Mutating an antibody Fv against a bacterial ABM domain-containing protein

The target was a bacterial ABM domain-containing protein: MLAIILEFDVIPGKEDAFREAWKETTKYIHTNFGSLGSRLHRDENGRFIAYAQWPDHETYKKEHDWSEEGIKCRERMRATLKSEKVTVLHKLDVDIDLLE

The starting Fv, numbered sequentially along each chain, was: VH: QVQLVQSGAEVKKPGASVKVSCKASGYTLTKRAVNWVRQAPGQGLEWMGDIYFGDGNTQYDKKFQGRVTMTRDTSISTAYMELSRLRSDDTAVYYCARYAGSPPWGPPSLVWGQGTTVTVSS VL: DIQMTQSPSFLSASVGDRVTITCRASQGIDFWLAWYQQKPEKAPKRLIYAAHLLESGVPSRFSGSGSGTEFTLTISSLQPEDFATYYCQQTETTIWTFGQGTKLEIK

Predicted starting complex, target first:
């Protein structure tokens, strides 16, 4: 199982629009591309950090076939960001899993 | 990485038809439209229509309604645009375009074919 | 149908100049606006989408702004390779609508 840690650099004042579009995009990815779930966080500096789980590296890195709906929700989310860059902070292979 | 490769240049007489192909390298991407855009010499970009690759549904710009037919063959990842009853003002470069597949957090990618020059000489 | 109008249609400028190209939509399109660069005998290249987001590999001298009905493309310091034709495109609907283009020529 692969865990991914991501940072989103949100335009000041667009945080609520980002949260809504992030939820829509994340649900689309889960339903259509087989991700195993995600959680959005704020760190001590107020940065948006997401944790995402995937079955494996191959499923994560695959060039997925996005529908028109999927492209629109992803672009709606990206429109709240300062740049197109979404930073992958870490790619982690889950070693020991004690979460219930 | 998806590339779109179009068929070669064509010279036609007025009243003929032309059929341009657009082949995607790699997988068949079924969830997206293939768009067709033309550009006459010295002119701007003119959207002609699209075809949804998955079900073959089309929409055409009113200017081309009745003269254009867009089709696809999913088994060879190829879209086609046919324009009938050609006139000299149909002389243009014809492009196909679509989104490539992408990873969940990778950059979006819009891919254009290299263009197909169609010359209609009287 | 949404109409897209660019201004100016021609622009003459020198290397190092700052230039601005505007695009107006006939109705509100929120942020659903893209900018393209096209060089002679080449396919168009998308530079900007969602009004302000630079495509990967596009130099930072390019920037986009605006929302609703009015949008701008700015090149902060022209380079020789920037002399081209520029198009805006609305993407709010499934129909692609381009502006008429702005030809940027060397002065």
């Amino acid at each position: 199982m692969l865990a991914i840690i991501l940072e989103f650099d949100v335009i000041p004042g667009k945080e609520d629009a980002f949260r809504e579009a992030w939820k829509e995009t994340t649900k689309y990815i889960h339903t259509n591309f087989g991700s195993l779930g995600s959680r959005l966080h704020r760190d001590e500096n107020g940065r948006f950090i997401a944790y995402a789980q995937w079955p494996d590296h191959e499923t994560y890195k695959k060039e997925h076939d996005w529908s028109e709906e999927g492209i629109k929700c992803r672009e709606r989310m990206r429109a709240t960001l300062k740049s197109e860059k979404v930073t992958v902070l870490h790619k982690l292979d889950v070693d020991i899993d004690l979460l219930e | 990485q998806v590339q779109l490769v179009q068929s070669g240049a064509e010279v036609k007489k007025p009243g003929a038809s032309v059929k341009v192909s657009c082949k995607a390298s790699g997988y068949t991407l079924t969830k997206r439209a293939v768009n067709w855009v033309r550009q006459a010499p010295g002119q701007g970009l003119e959207w002609m229509g699209d075809i949804y690759f998955g079900d073959g549904n089309t929409q055409y710009d009113k200017k081309f309604q009745g003269r254009v037919t867009m089709t696809r063959d999913t088994s060879i990842s190829t879209a086609y645009m046919e324009l009938s009853r050609l006139r000299s003002d149909d002389t243009a470069v014809y492009y196909c375009a679509r989104y490539a597949g992408s990873p969940p957090w990778g950059p979006p990618s819009l891919v254009w074919g290299q263009g197909t020059t169609v010359t209609v000489s009287s | 149908d949404i109409q897209m109008t660019q201004s100016p249609s021609f622009l003459s400028a020198s290397v190092g100049d700052r230039v601005t190209i505007t695009c107006r939509a006939s109705q509100g399109i929120d942020f659903w606006l893209a900018w393209y660069q096209q060089k002679p005998e080449k396919a168009p290249k998308r530079l900007i989408y969602a009004a302000h987001l630079l495509e990967s590999g596009v130099p930072s001298r390019f920037s986009g702004s605006g929302s609703g009905t009015e949008f701008t493309l700015t090149i902060s310091s022209l380079q020789p390779e920037d002399f081209a034709t520029y198009y805006c495109q609305q993407t709010e609907t499934t129909i692609w609508t381009f502006g008429q283009g702005t030809k940027l020529e060397i002065k």

Every structure and outcome below was computed, with each verdict resting on a predicted interface and none on an experiment.

The first mutant, heavy-chain R32Q with G101R, was a better predicted binder and became the parent sequence. Gln32 gave up the arginine's salt bridge to target Asp65 but kept its hydrogen bond to the backbone of target Trp66. Arg101 lay against target Glu63, His64 and Asp65, a stretch the glycine had hardly reached, and heavy-chain Arg98 took over the salt bridge. Positive charge plausibly suited this acidic loop, although the effects of the two mutations could not be separated.

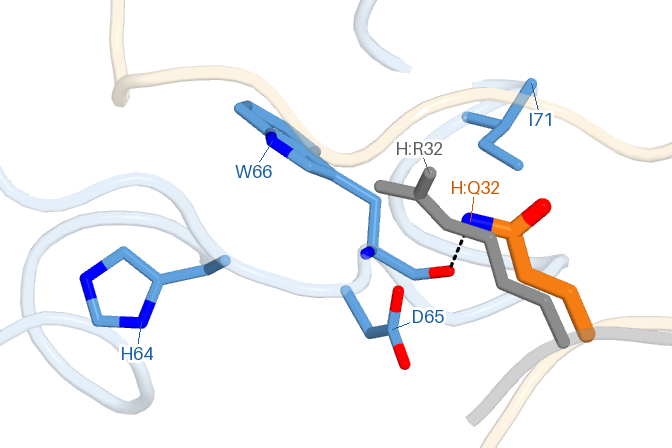
Heavy-chain R32Q beside target Asp65, Trp66 and Ile71, with the old side chain gray, the new one orange and target residues blue. Throughout, dashed lines are the polar contacts of just the one model drawn; the description keeps to bonds found in a majority of the models.

Heavy-chain L29K with light-chain S56K left predicted binding about the same, and neither was kept. Lys29, like the leucine, only grazed target Asp65. Lys56 lost the serine's backbone hydrogen bond to target Glu84, but light-chain Glu55 also ceased to sit near that carboxylate, so reduced repulsion may have offset the loss.

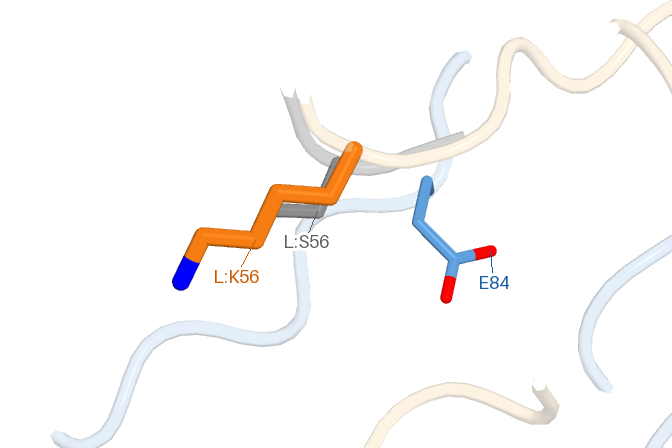
Light-chain S56K beside target Glu84.

With heavy-chain S102A and P108I, the modelled interface improved, and both mutations entered the parent sequence. Ala102 lost the hydroxyl's hydrogen bonds to target Trp66 and Arg74 while preserving its backbone bonds to target His64 and Trp66. Whereas Pro108 had touched target Arg78, Ile108 rested against Trp66 and Arg74. The hydroxyl thus appeared dispensable, and covering the tryptophan with a hydrophobic side chain may have helped.

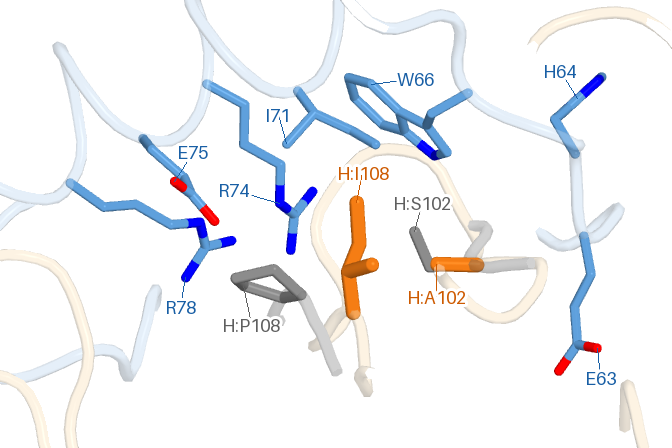
Heavy-chain S102A and P108I among target His64, Trp66, Arg74 and Arg78.

Heavy-chain R98Y with Y99K gave weaker predicted binding and was set aside. Lys99 maintained the tyrosine's contact with target Ile71 and added a salt bridge to target Glu68. However, target Asp65 lost both its salt bridge to Arg98 and its hydrogen bond to the backbone of heavy-chain Thr30. The new ion pair apparently did not make up for these losses.

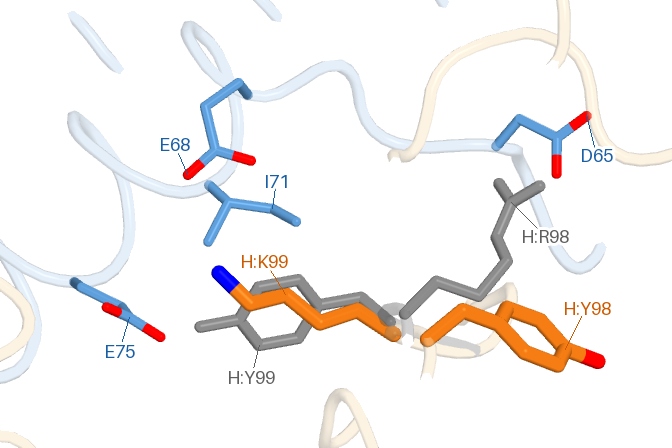
Heavy-chain R98Y and Y99K near target Asp65, Glu68 and Ile71.

Combining heavy-chain A102N with light-chain L53Y produced a far poorer predicted binder. The complex could not be modelled reliably, so the new contacts were unknown. In the parent sequence, Ala102 held its backbone against target His64 and Trp66, and Leu53 lay against target Arg78 and Ser83. Either site may have lacked room for a larger residue.

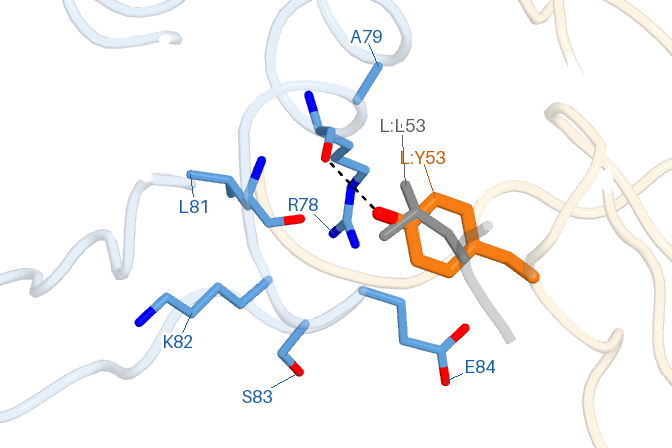
Light-chain L53Y near target Arg78, Ser83 and Glu84.

After heavy-chain P103Y and light-chain Y49E, the modelled interface deteriorated sharply. Tyr103 extended the proline's contact with target Glu63 to Lys61 and Lys62. Glu49 formed a salt bridge to target Arg78, but it gave up the tyrosine's packing and hydrogen bond with target Glu84 and put a negative charge beside target Glu75, which lost its salt bridge to light-chain Arg46. Repulsion was a likely contributor, though removing the rigid proline may also have mattered.

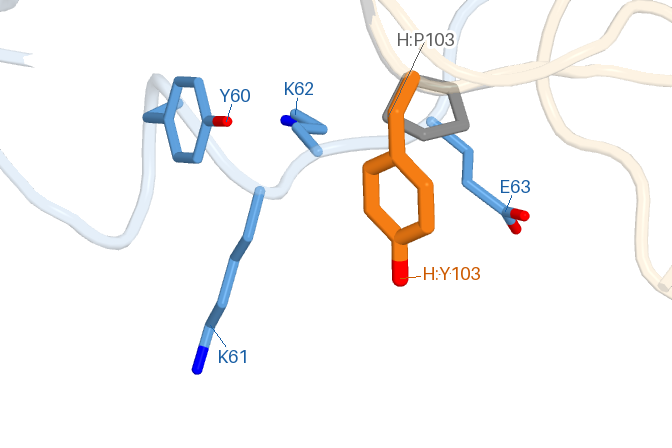
Heavy-chain P103Y beside target Lys61, Lys62 and Glu63.

Heavy-chain L29K with W105R made predicted binding much weaker. No dependable arrangement of the complex emerged. Trp105 had occupied a largely hydrophobic pocket formed by target Leu6, Phe8, Thr25, Ile29 and Met77, where burying a charge would be costly. Because L29K had been tolerated in an earlier mutant, the arginine was the likelier cause.

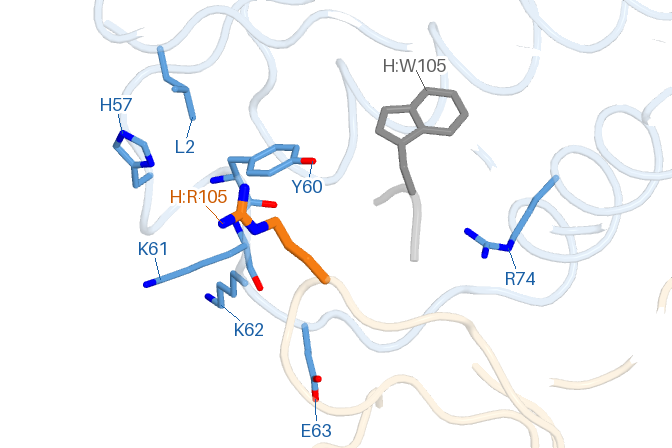
Heavy-chain W105R, overlaid on the parent sequence's pose, near target Tyr60, Glu63 and Arg74.

Heavy-chain L29S with P104V made predicted binding stronger, and this mutant became the parent sequence. Ser29 formed a hydrogen bond to target Asp65, which the leucine had only brushed. Val104 retained the proline's contacts with target Ile29 and Trp54 and its backbone bond to target Arg74, but left Phe33. Next to it, heavy-chain Trp105 exchanged target Thr25 for Tyr60. Valine may have let the loop settle differently while keeping its tip hydrophobic, but either mutation could have supplied the gain.

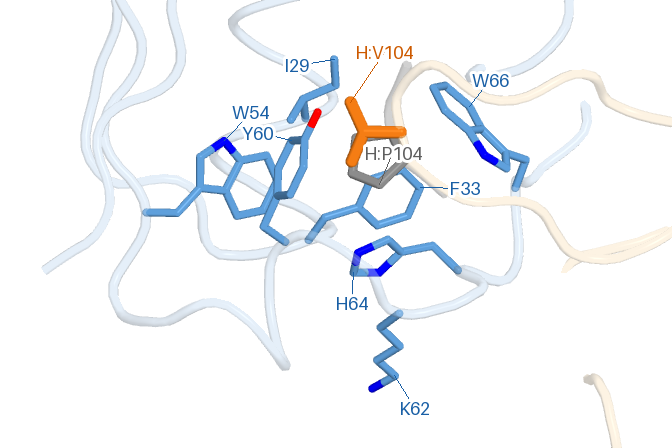
Heavy-chain P104V among target Ile29, Phe33, Trp54 and Tyr60.

The mutant bearing heavy-chain A102L and light-chain L53F was a much poorer predicted binder. Leu102 preserved the backbone hydrogen bonds and added packing against target Trp66, but heavy-chain Ile108 lost contact with that ring, and heavy-chain Trp105 left target Phe8 and Tyr60. Phe53 stayed on target Arg78 and traded Ser83 for Glu84. Crowding at position 102 would explain both this result and that of A102N, although each came with an aromatic residue at light-chain position 53.

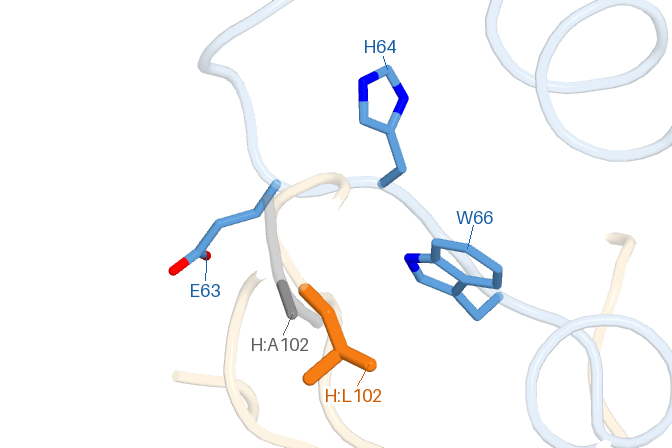
Heavy-chain A102L beside target Glu63, His64 and Trp66.

When heavy-chain V104Y was paired with light-chain E92Y, the modelled interface deteriorated. Tyr104 reached beyond the valine's contacts to target Leu6 and Tyr60. Heavy-chain Trp105 gained a hydrogen bond to that tyrosine but lost target Leu6, Phe8 and Ile29, suggesting that the neighbouring binder rings competed for one pocket. Light-chain Tyr92 also lacked the glutamate's backbone hydrogen bond to target Lys72.

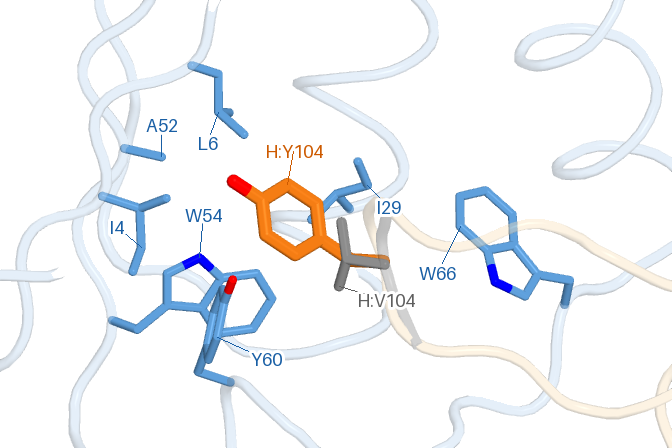
Heavy-chain V104Y among target Leu6, Ile29, Trp54 and Tyr60.

Heavy-chain P103N and V104E together gave far weaker predicted binding. The contacts explained little, since Asn103 still touched target Glu63, Glu104 kept the valine's partners, and heavy-chain Trp105 merely returned from target Tyr60 to Thr25. One possible cost was stripping water from a carboxylate placed against target Ile29 and Trp54. Another was the loss of the proline's stiffness.

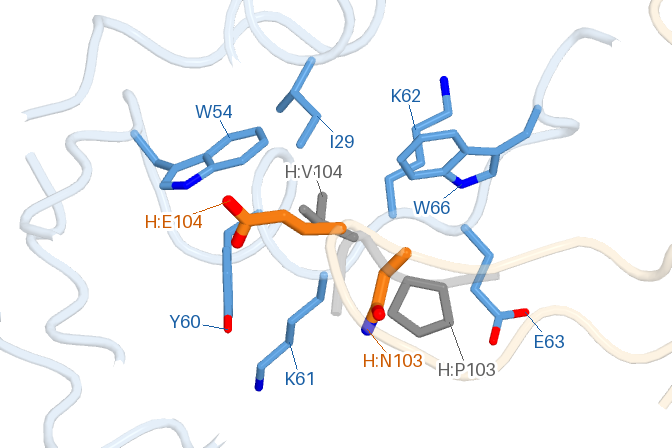
Heavy-chain P103N and V104E near target Ile29, Trp54 and Glu63.

With heavy-chain G106A and I108L, predicted binding was essentially unchanged, and the parent sequence was retained. Ala106 made the same backbone hydrogen bond to target Arg74 as the glycine. Leu108 kept the isoleucine's packing against target Trp66 and Arg74 and also reached Ile71. Both positions seemed to accept conservative replacements, and the added contact brought no evident benefit.

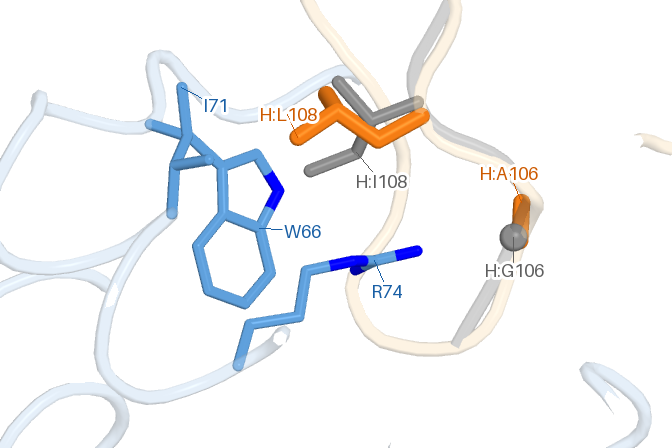
Heavy-chain G106A and I108L beside target Trp66, Ile71 and Arg74.

Heavy-chain Q32L with Y99V caused the modelled interface to deteriorate greatly. Leu32 touched target Asp65 but had no polar group to bond with the backbone of target Trp66, as both glutamine and arginine had done. Val99 still met target Ile71, while heavy-chain Lys31 lost its contacts with target Asp65 and Ser67. The missing hydrogen bond may have loosened the hold on this loop, though the smaller residue at position 99 could have shared the blame.

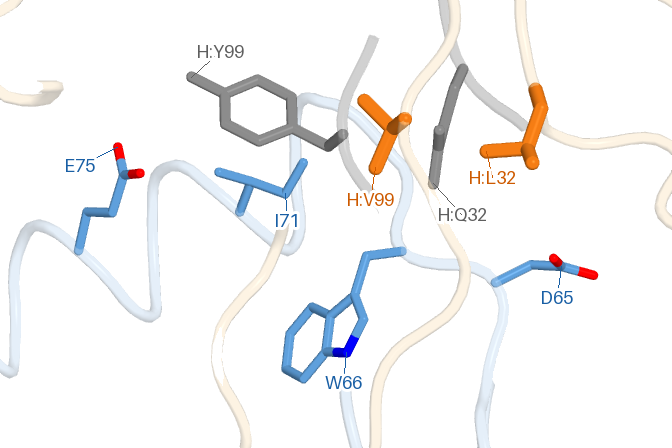
Heavy-chain Q32L and Y99V near target Asp65, Trp66 and Ile71.

Heavy-chain S29I with I108L yielded a comparable predicted binder and was not carried forward. Leu108 again added target Ile71, and the isoleucine at heavy-chain position 29 lost the serine's hydrogen bond to target Asp65. That bond therefore seemed to be worth little, an indirect hint that P104V had mattered more than L29S when the two were introduced.

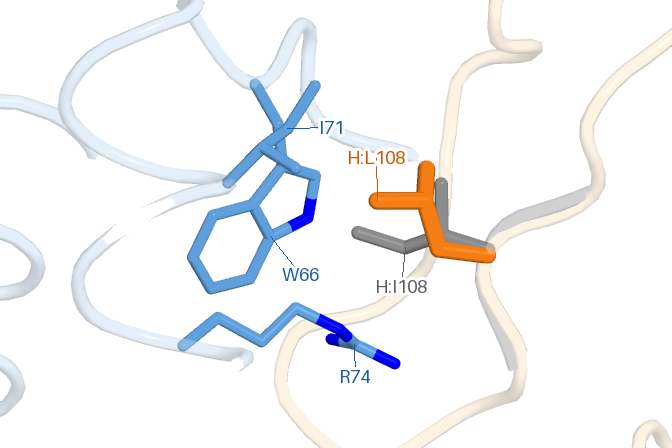
Heavy-chain I108L beside target Trp66, Ile71 and Arg74.

Heavy-chain Y99F with W105V made little difference to predicted binding, and the parent sequence stood. Phe99 kept the contact with target Ile71 without a hydroxyl. Val105 touched only target Val88, whereas the tryptophan had reached target Leu6, Phe8, Ile29, Tyr60, Met77 and Val86. The contacts did not explain why so much packing could be spared. Taken with W105R, the result suggested that nonpolar character mattered more than size here.

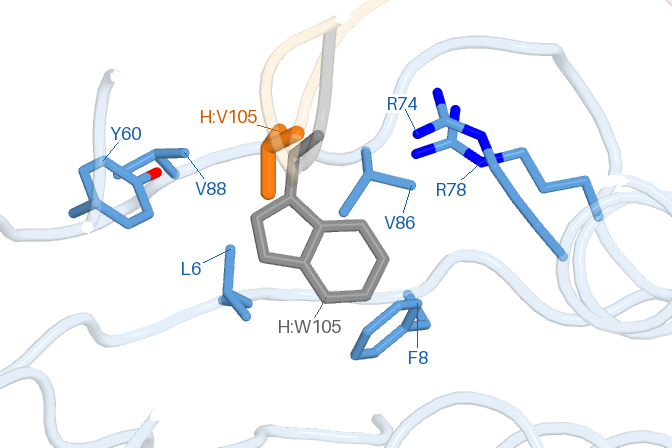
Heavy-chain W105V near target Leu6, Phe8, Val86 and Val88.

Introducing heavy-chain G106W and light-chain F31D weakened predicted binding considerably. Trp106 kept the backbone bond to target Arg74 but found no packing for its ring. Asp31 replaced the phenylalanine's contacts with target Arg76 and Ala79 by a salt bridge to target Lys14, and light-chain Tyr49 no longer lay against target Glu84. Lost packing on the target helix, excess bulk in the heavy-chain loop, or both could have been responsible.

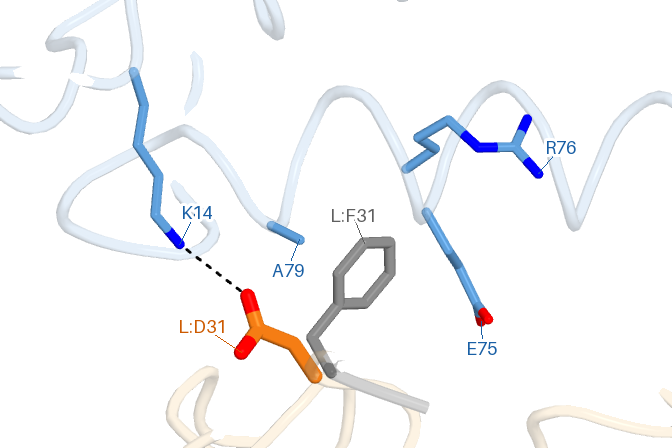
Light-chain F31D near target Lys14, Arg76 and Ala79.

Heavy-chain D50F with V104K was a far poorer predicted binder. Position 50 had no consistent contact with the target before or after. Lys104 left target Ile29, stayed against Trp54 and formed hydrogen bonds to target His64 and the backbones of Tyr60 and Lys62. These bonds may not have repaid the cost of burying a charge among aromatic residues, though Phe50 could also have disturbed the antibody itself.

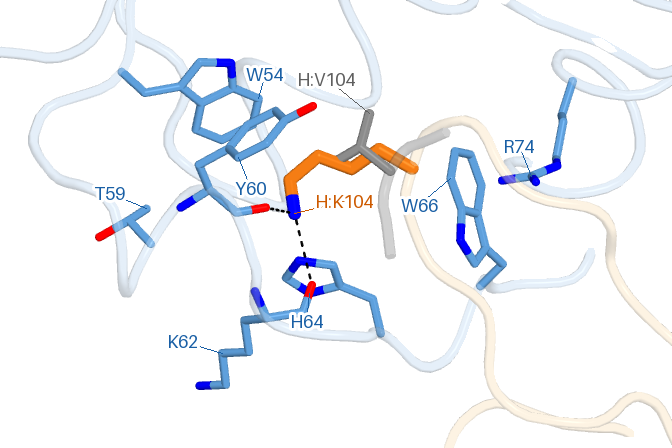
Heavy-chain V104K among target Trp54, Tyr60, Lys62 and His64.

The best design overall was the eighth mutant, a far better predicted binder than the starting Fv. It carried heavy-chain L29S, R32Q, G101R, S102A, P104V and P108I, with the light chain unchanged: VH: QVQLVQSGAEVKKPGASVKVSCKASGYTSTKQAVNWVRQAPGQGLEWMGDIYFGDGNTQYDKKFQGRVTMTRDTSISTAYMELSRLRSDDTAVYYCARYARAPVWGPISLVWGQGTTVTVSS VL: DIQMTQSPSFLSASVGDRVTITCRASQGIDFWLAWYQQKPEKAPKRLIYAAHLLESGVPSRFSGSGSGTEFTLTISSLQPEDFATYYCQQTETTIWTFGQGTKLEIK

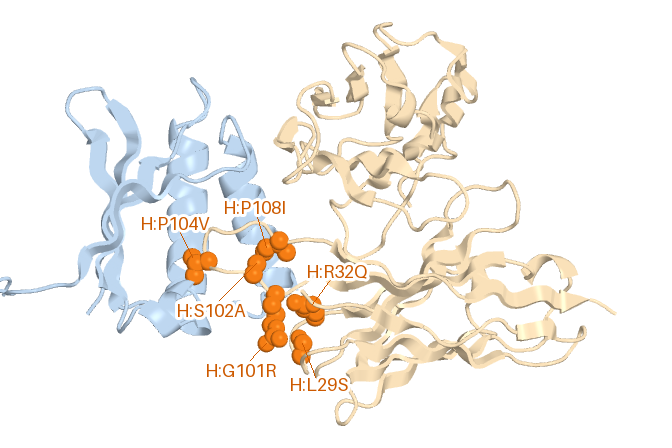
The whole final complex, with the target pale blue, the binder pale orange and the side chains that differ from the start as orange spheres.

Because mutations came in pairs, preferences at single positions remained inferences. The predictions favored a heavy-chain CDR3 that held target His64 and Trp66 through its backbone and presented a nonpolar tip. This meant a small Ala102, a retained Pro103, a compact Val104 against target Ile29 and Trp54, tryptophan or valine at 105, glycine or alanine at 106, and isoleucine or leucine at 108. Around the target's acidic loop they favored heavy-chain Arg98 and Arg101 and a hydrogen-bonding side chain at heavy-chain position 32, with an aromatic residue at 99 against target Ile71. Heavy-chain position 29 was permissive.

On the light chain, the predictions favored keeping Phe31 against the target helix, Leu53 against target Arg78, and Tyr49 and Arg46 beside target Glu75. They disfavored mutants with a charge at heavy-chain position 104 or 105, added bulk at heavy-chain 102, 104 or 106 beyond the residues just named, or an acid in place of light-chain Phe31 or Tyr49, even when the replacement made a new salt bridge or hydrogen bond.